User: Which surface of cytidylate kinase does this minibinder cover?

Target: MIITISGNPGSGKSTVAKILVQQLGYERIYAGGILREMAKEKGITIEALMQSAETNPQIDEEVDTRVRDKARLLEQEGKNVLVEGRVQYHFLPESKKVYVYVDPKTGAERIWKDLQDKEVSAARNQQQAGSFDEVLRLTEEREARDAERYIKLYRTDHRDKSNYDFVVDTTHITAQQAAEKVIKYLNEPSQ

Starting binder: SEESEEEAERLIRDLIEMFMNSDDFDDDTVVVMFRLRLDKFEDSDEGRELKKQLYNALFILFR

A model of the two together, with the target as the first chain:
Amino acid sequence: MIITISGNPGSGKSTVAKILVQQLGYERIYAGGILREMAKEKGITIEALMQSAETNPQIDEEVDTRVRDKARLLEQEGKNVLVEGRVQYHFLPESKKVYVYVDPKTGAERIWKDLQDKEVSAARNQQQAGSFDEVLRLTEEREARDAERYIKLYRTDHRDKSNYDFVVDTTHITAQQAAEKVIKYLNEPSQ
Amino acid sequence: SEESEEEAERLIRDLIEMFMNSDDFDDDTVVVMFRLRLDKFEDSDEGRELKKQLYNALFILFR
Repeated sequence: MIITISGNPGSGKSTVAKILVQQLGYERIYAGGILREMAKEKGITIEALMQSAETNPQIDEEVDTRVRDKARLLEQEGKNVLVEGRVQYHFLPESKKVYVYVDPKTGAERIWKDLQDKEVSAARNQQQAGSFDEVLRLTEEREARDAERYIKLYRTDHRDKSNYDFVVDTTHITAQQAAEKVIKYLNEPSQ
Repeated sequence: SEESEEEAERLIRDLIEMFMNSDDFDDDTVVVMFRLRLDKFEDSDEGRELKKQLYNALFILFR
């Protein structure tokens, strides 16, 4: 079985994914490892790979197809796979497609609070957390800008809930409660 | 300016370091963190070009 997990900013989708991996024993795929593998295979740094991607949209497609191909390989080996990626519903049409939703204002508030904690504890000469209104604006800008890029690359809008098989709303529940709803969904017979 | 270029280079290096060395950071928070740092740059042709570079880097790293 392959499941794909997407979500909007501040939804807690990574926390839900970690809980699912721990409780179900699934293999987790995340783009970070793929980028490192690509850079190593090409004999370049991650920085050089990113610079190459500025002028070569095929790098975007290569990352996303490598995530897909690794997920399919692990499933063929008898593993259950959790793929965390906002566009992976498009590349893995056979997957159970989960969207982890949060009310955008609540999501921005979660990010804003997390910023305050991390900047203080990181001690990286960064003294500003930004205002809630700035965080909200930046999360909305990211969703819009990234949607334009995915539409151009793949003719799909990751914000469209009709792309997904199951949507869990985390606005008023914990990540653990959201994960339990996903587990219940995964145990239901396929229609 | 030379100071803006040095700050932009440091910002990109910090982003790559954070990407390479930590799985504990929430991607949504990291993206906003670096966007807030970038918004402090001057509104100039150089500053706008550096913003485009960071936007692309954030997309590639935190898809």

Model: It spans the target's loop at P9 and G10, the helices from A31 to D64, and the stretch from I111 to Y150, a mix of hydrophobic patches and charged side chains. All structures and effects here come from computed predictions, with nothing measured in a lab. Each mutant is compared with the reference, the best design so far, beginning with the starting binder.

User: What does F19->H/R35->Q do?

Model: Predicted affinity is essentially unchanged. On the binder's second helix, R35 pairs with target E141 but sits near the like-charged R137. Glutamine gives up both and hydrogen-bonds to the backbone of target L138, possibly an even trade. Binder H19 still touches target G32.

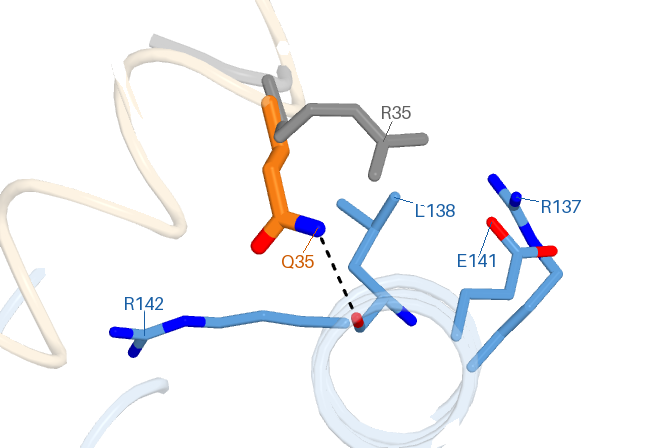
R35->Q near target R137, L138 and E141, with the old side chain gray, the new one orange and target residues blue. Here and below, any dashes link polar atoms that lie close in one sampled model; some don't hold up in repeat predictions, and the text doesn't count them.

User: And M20->W/K40->Y/Q53->Y?

Model: This mutant is expected to bind about as well as the reference. Binder W20 reaches beyond target R36 to G32 and I46, binder Y40 settles against target Q128, and position 53 shifts from target E54 to Q51. The extra aromatic surface brings no evident benefit.

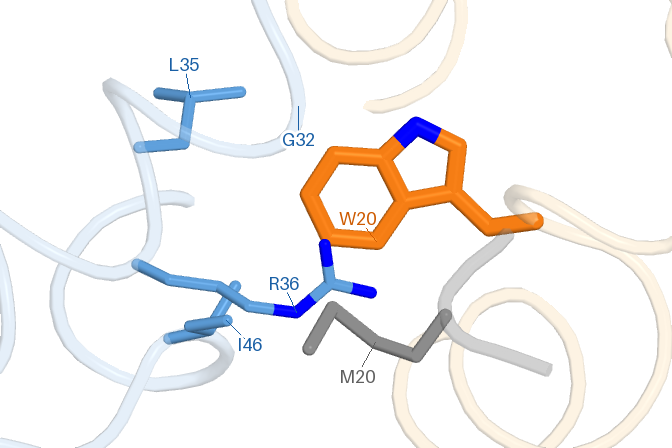
M20->W beside target G32, R36 and I46, with the old binder overlaid on the new pose.

User: What about I60->L/F62->Y?

Model: Predicted affinity increases, and this becomes the reference. On the binder's third helix, L60 keeps isoleucine's contacts with target L35 and A53 and adds M50. Leucine branches farther from the backbone, which may suit this hydrophobic patch. Binder Y62 keeps the same backbone hydrogen bond to target R142. Neither swap is tested alone, so the credit is shared.

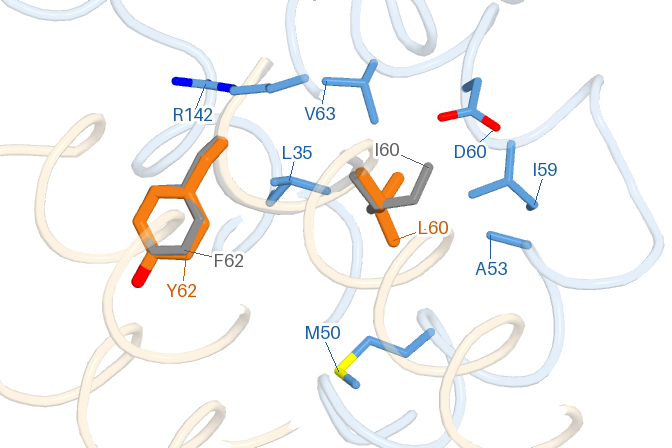
I60->L/F62->Y among target L35, M50, A53 and R142.

User: How does I16->A/L36->M/K52->S compare?

Model: Predicted affinity holds level. The smaller binder A16 loses target M50, but binder I12 and L15 move against it, perhaps compensating. Binder M36 stays on target L138 while trading G130 for E134. Position 52 makes no lasting contact either way.

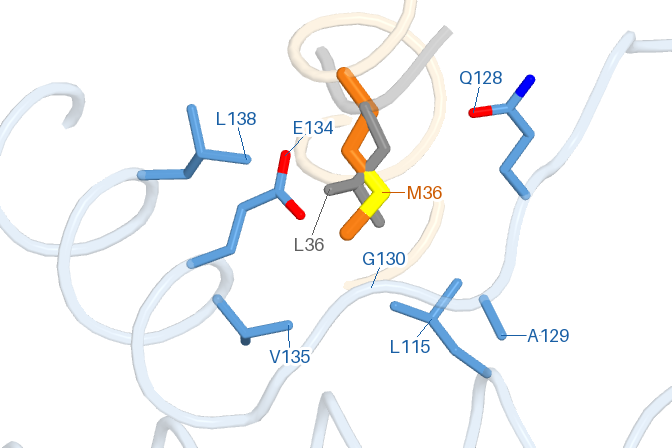
L36->M near target G130, E134 and L138.

User: What happens with I12->R/R35->Q/A57->G?

Model: These swaps are predicted to stabilize the complex, and they carry forward into a new reference. On the binder's first helix, I12 only grazes target M50, whereas arginine lies along M50 and Q51 and forms a salt bridge with E54. Binder Q35 again bonds to the target's L138 backbone, removing a positive charge near R137 and R145. Binder G57 contributes little contact. Since the earlier mutant with Q35 is neutral, R12 is a plausible contributor, though it is not isolated.

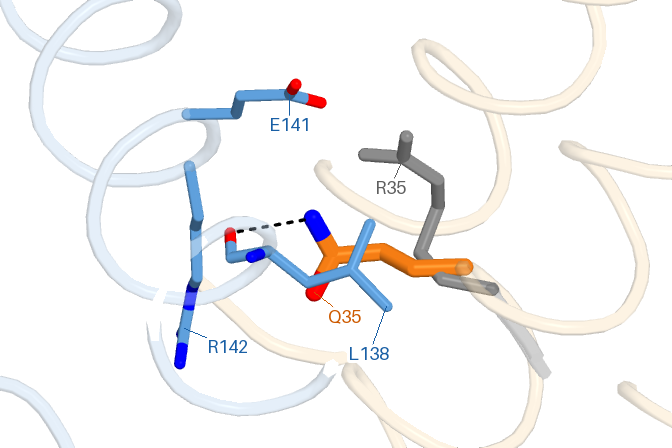
R35->Q beside target L138, E141 and R142.

User: What is the effect of F25->L/Y55->F/L61->G?

Model: This is expected to be a weaker binder. Without its hydroxyl, binder residue 55 loses the hydrogen bond to target D146. Binder G61 gives up leucine's contact with target M50, and glycine may also loosen the helix. Binder L25 still meets target K118, so the other swaps are likelier causes.

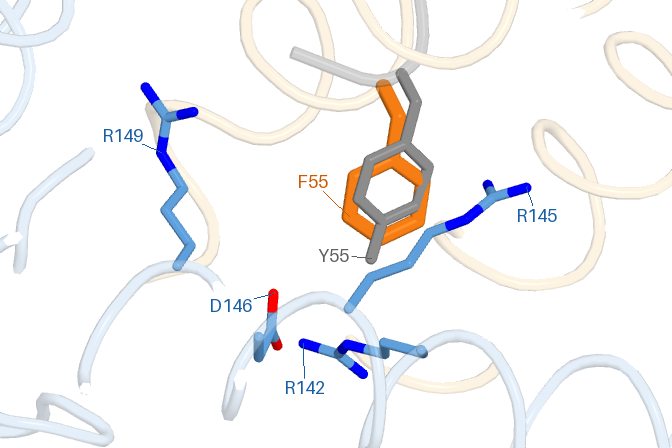
Y55->F near target R142, R145 and D146.

User: And E17->I/F25->N/F59->D?

Model: Predicted affinity decreases. The ring of binder F59 rests against target D60, D146, R149 and Y150. Aspartate loses that packing and puts a negative charge near D146, probably unfavorably. In the binder's loop, N25 leaves target K118 for Y30, A31 and E84. Position 17 stays clear of the target.

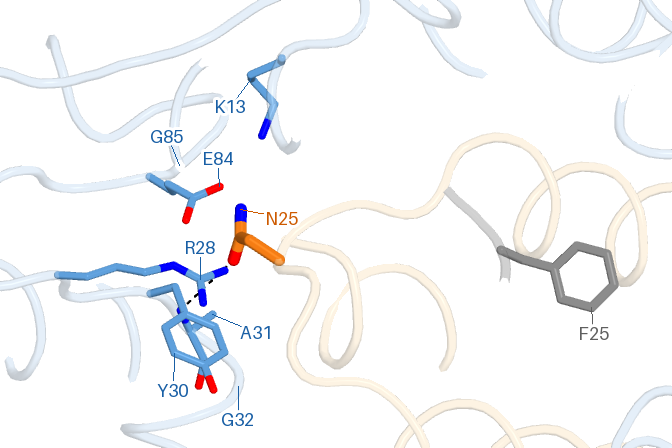
F25->N near target Y30, A31 and E84, with the old binder overlaid on the new pose.

User: How about R12->F/I16->N/R63->I?

Model: The mutant is predicted to destabilize the complex severely. The binder's terminal R63 forms salt bridges with target D60 and D64, which isoleucine cannot make. Binder F12 likewise loses the bridge to target E54, and binder N16 gains a hydrogen bond to target E47 but leaves M50. The lost charge pairs may explain much of the drop.

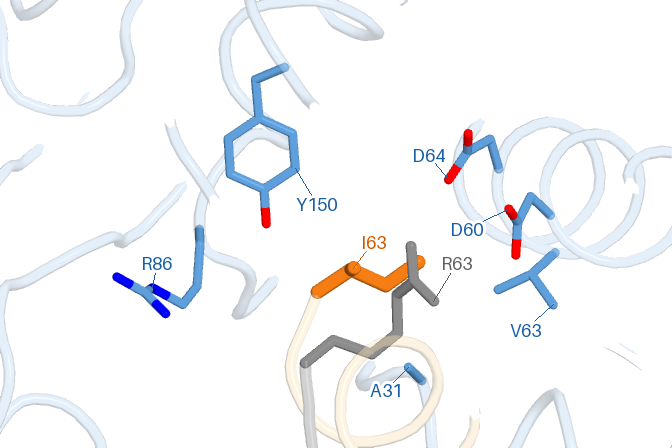
R63->I near target D60, D64 and R86.

User: What does R12->Y/M33->Q/G57->N give?

Model: A weaker binder is expected, despite new hydrogen bonds from binder Y12, Q33 and N57 to the target's E47 backbone, R124 and E54, respectively. These apparently fail to repay the loss of binder R12's salt bridge and M33's hydrophobic contact with target V120.

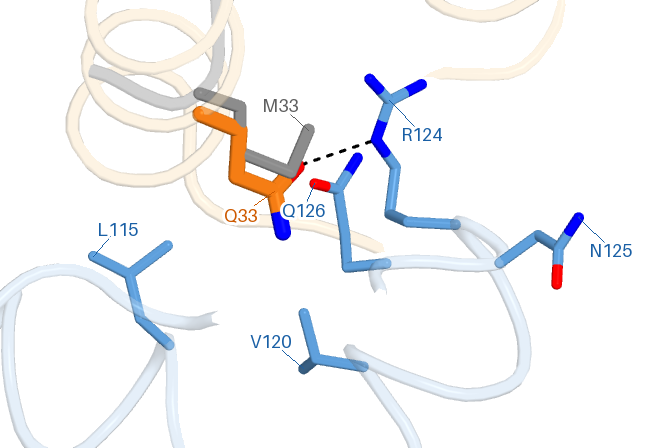
M33->Q beside target L115, V120 and R124.

User: And D14->N/R63->W?

Model: Predicted affinity falls sharply. Binder W63 lies against target Y30, A31, I34, V63 and V67, but the salt bridges to D60 and D64 are gone. Binder D14 hardly reaches the target to begin with, which points to position 63 and suggests that charge matters more there than bulk.

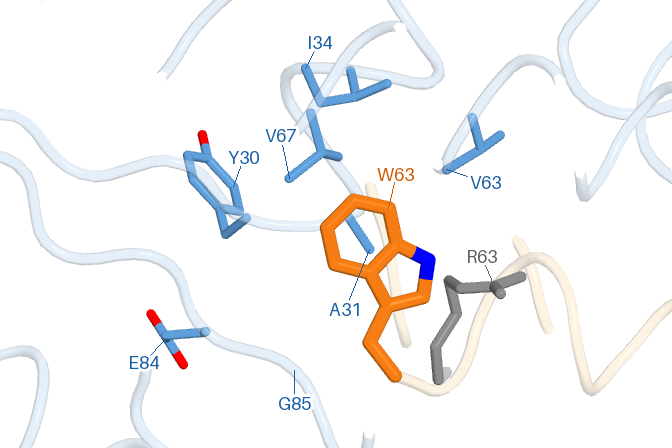
R63->W among target Y30, A31, I34, V63 and V67.

User: What about F19->L/V32->F?

Model: The pair is predicted to destabilize the complex. Binder L19 loses phenylalanine's contact with target I46. Binder V32 sits against target I111 and V135, and phenylalanine extends to L115, E134 and L138 as well. The ring may crowd this site, or the loss at 19 may outweigh any gain.

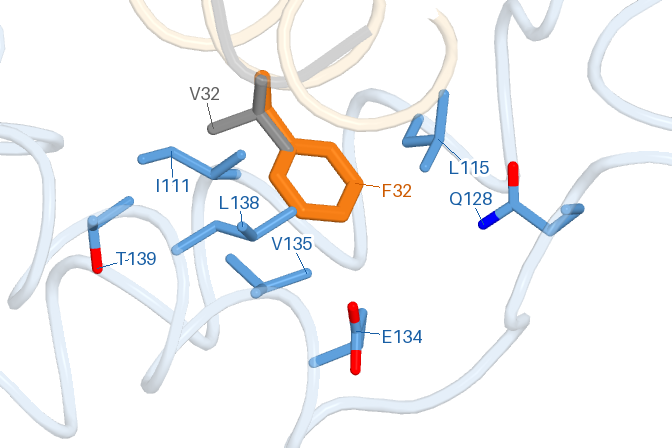
V32->F among target I111, L115, V135 and L138.

User: How does R12->Y/D28->A/Q35->N fare?

Model: It is expected to be a much weaker binder. D28, early in the binder's second helix, hydrogen-bonds to the backbone of target G10 and pairs with R142, and alanine does neither. The shorter binder N35 misses the bond to target L138, and binder Y12 lacks the bridge to target E54. Every swap removes a polar link, so the cause could be shared.

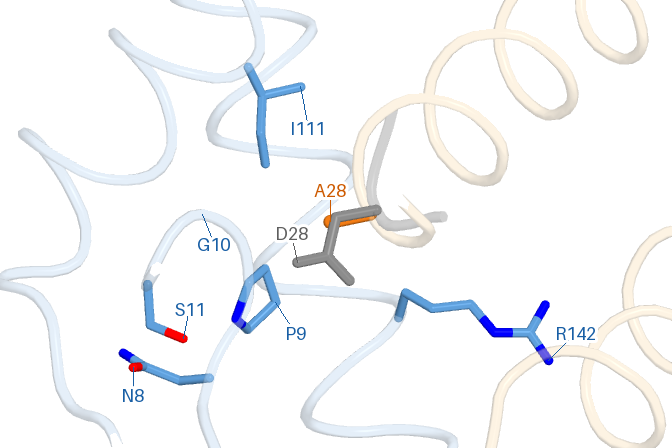
D28->A near target P9, G10, I111 and R142.

User: And D28->P/L54->A/L60->M?

Model: Predicted affinity decreases steeply. Binder P28 touches target I111 but loses the links to P9, G10 and R142. Binder M60 keeps most of leucine's neighbors, including target L35, L49 and M50, and binder position 54 is marginal either way. Losing the aspartate is the likeliest cause.

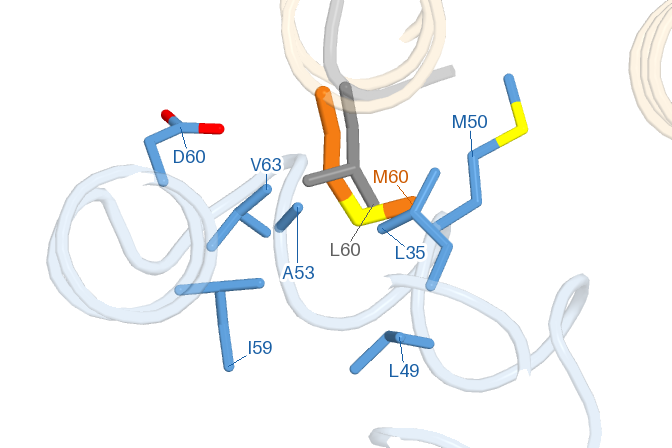
L60->M among target L35, L49, M50 and A53.

User: What happens with M20->E/Y55->K?

Model: Binding is predicted to weaken. Binder E20 largely gives up methionine's hydrophobic contact with target I46. Binder K55 stays beside target R145, an awkward neighbor for a positive charge, and loses the hydrogen bond to D146, just as phenylalanine does.

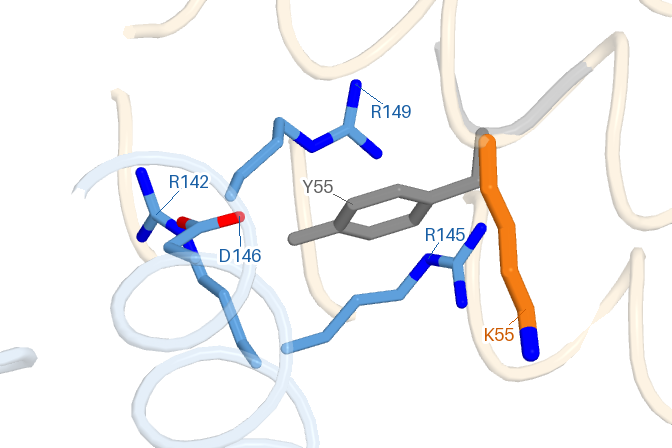
Y55->K near target R145 and D146.

User: What about D28->P/R63->I together?

Model: Predicted affinity decreases. The binder loses its links to target G10 and R142 at position 28, and to D60 and D64 at position 63. Yet the drop is smaller than in the earlier mutants carrying either swap. The contacts do not explain this, and the other swaps in those mutants may matter too.

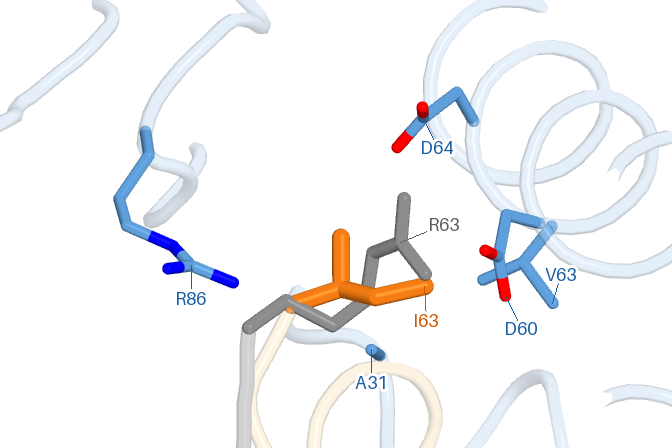
R63->I near target A31, D60, V63 and D64.

User: And D14->I/V32->I/F59->Q?

Model: This mutant is expected to bind more weakly. Binder Q59 hydrogen-bonds to target D146 and R149 but loses the ring's contacts with D60 and Y150, suggesting, as aspartate does, that the site prefers a broad nonpolar face. Binder I32 adds target L138 and T139, though its own effect cannot be separated. Binder I14 stays off the target.

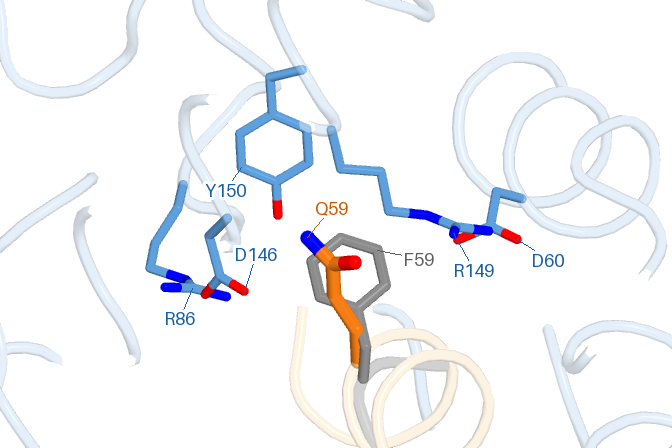
F59->Q near target D60, D146, R149 and Y150.

User: What does T29->V/D45->P do?

Model: Predicted affinity stays about the same. Binder V29 loses threonine's hydrogen bond to target D114 but still touches D114 and L115 and adds I111, so that bond appears replaceable. Binder position 45 lies outside the interface.

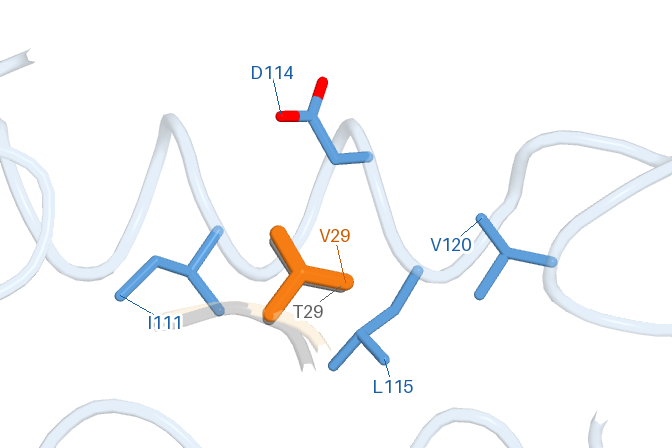
T29->V beside target I111, D114 and L115.

User: Which design is best overall?

Model: The reference carrying I12->R/R35->Q/A57->G/I60->L/F62->Y, which is expected to be a far stronger binder than the start and has a confidently modelled interface.

Final binder: SEESEEEAERLRRDLIEMFMNSDDFDDDTVVVMFQLRLDKFEDSDEGRELKKQLYNGLFLLYR

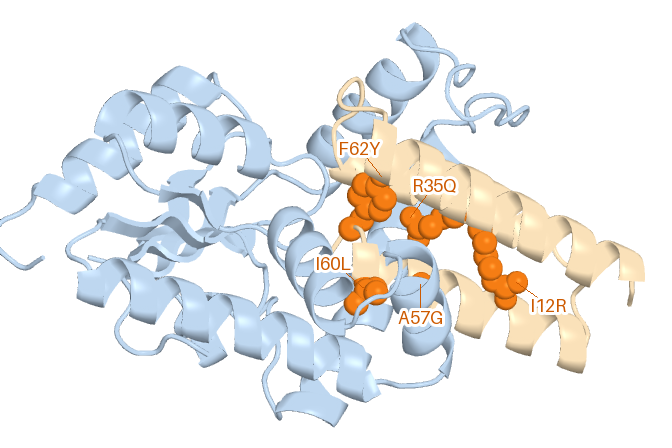
The final complex, with the target pale blue, the binder pale orange and side chains that differ from the start as orange spheres.

User: So what does this target want from a binder?

Model: The predictions favor complementary charges around well-fitted hydrophobic contacts, although the swaps come in groups and individual roles are inferred. The favored charges are binder D28 against target R142 and the G10 backbone, binder R63 against target D60 and D64, and binder R12 against target E54.

For packing, they favor binder L60 in the target's L35, M50 and A53 patch, binder F59 against target R149 and Y150, and a compact binder V32 by target I111 and V135. Binder F19, M20 and L61 cover target I46 and M50. Binder Y55 offers a hydroxyl to target D146, and the neutral binder Q35 reaches the target's L138 backbone.

The changes to avoid are removing those charges, making binder position 59 polar, and putting a like charge beside target D146 or R145. Extra bulk or new hydrogen bonds are not predicted to make up for a lost salt bridge.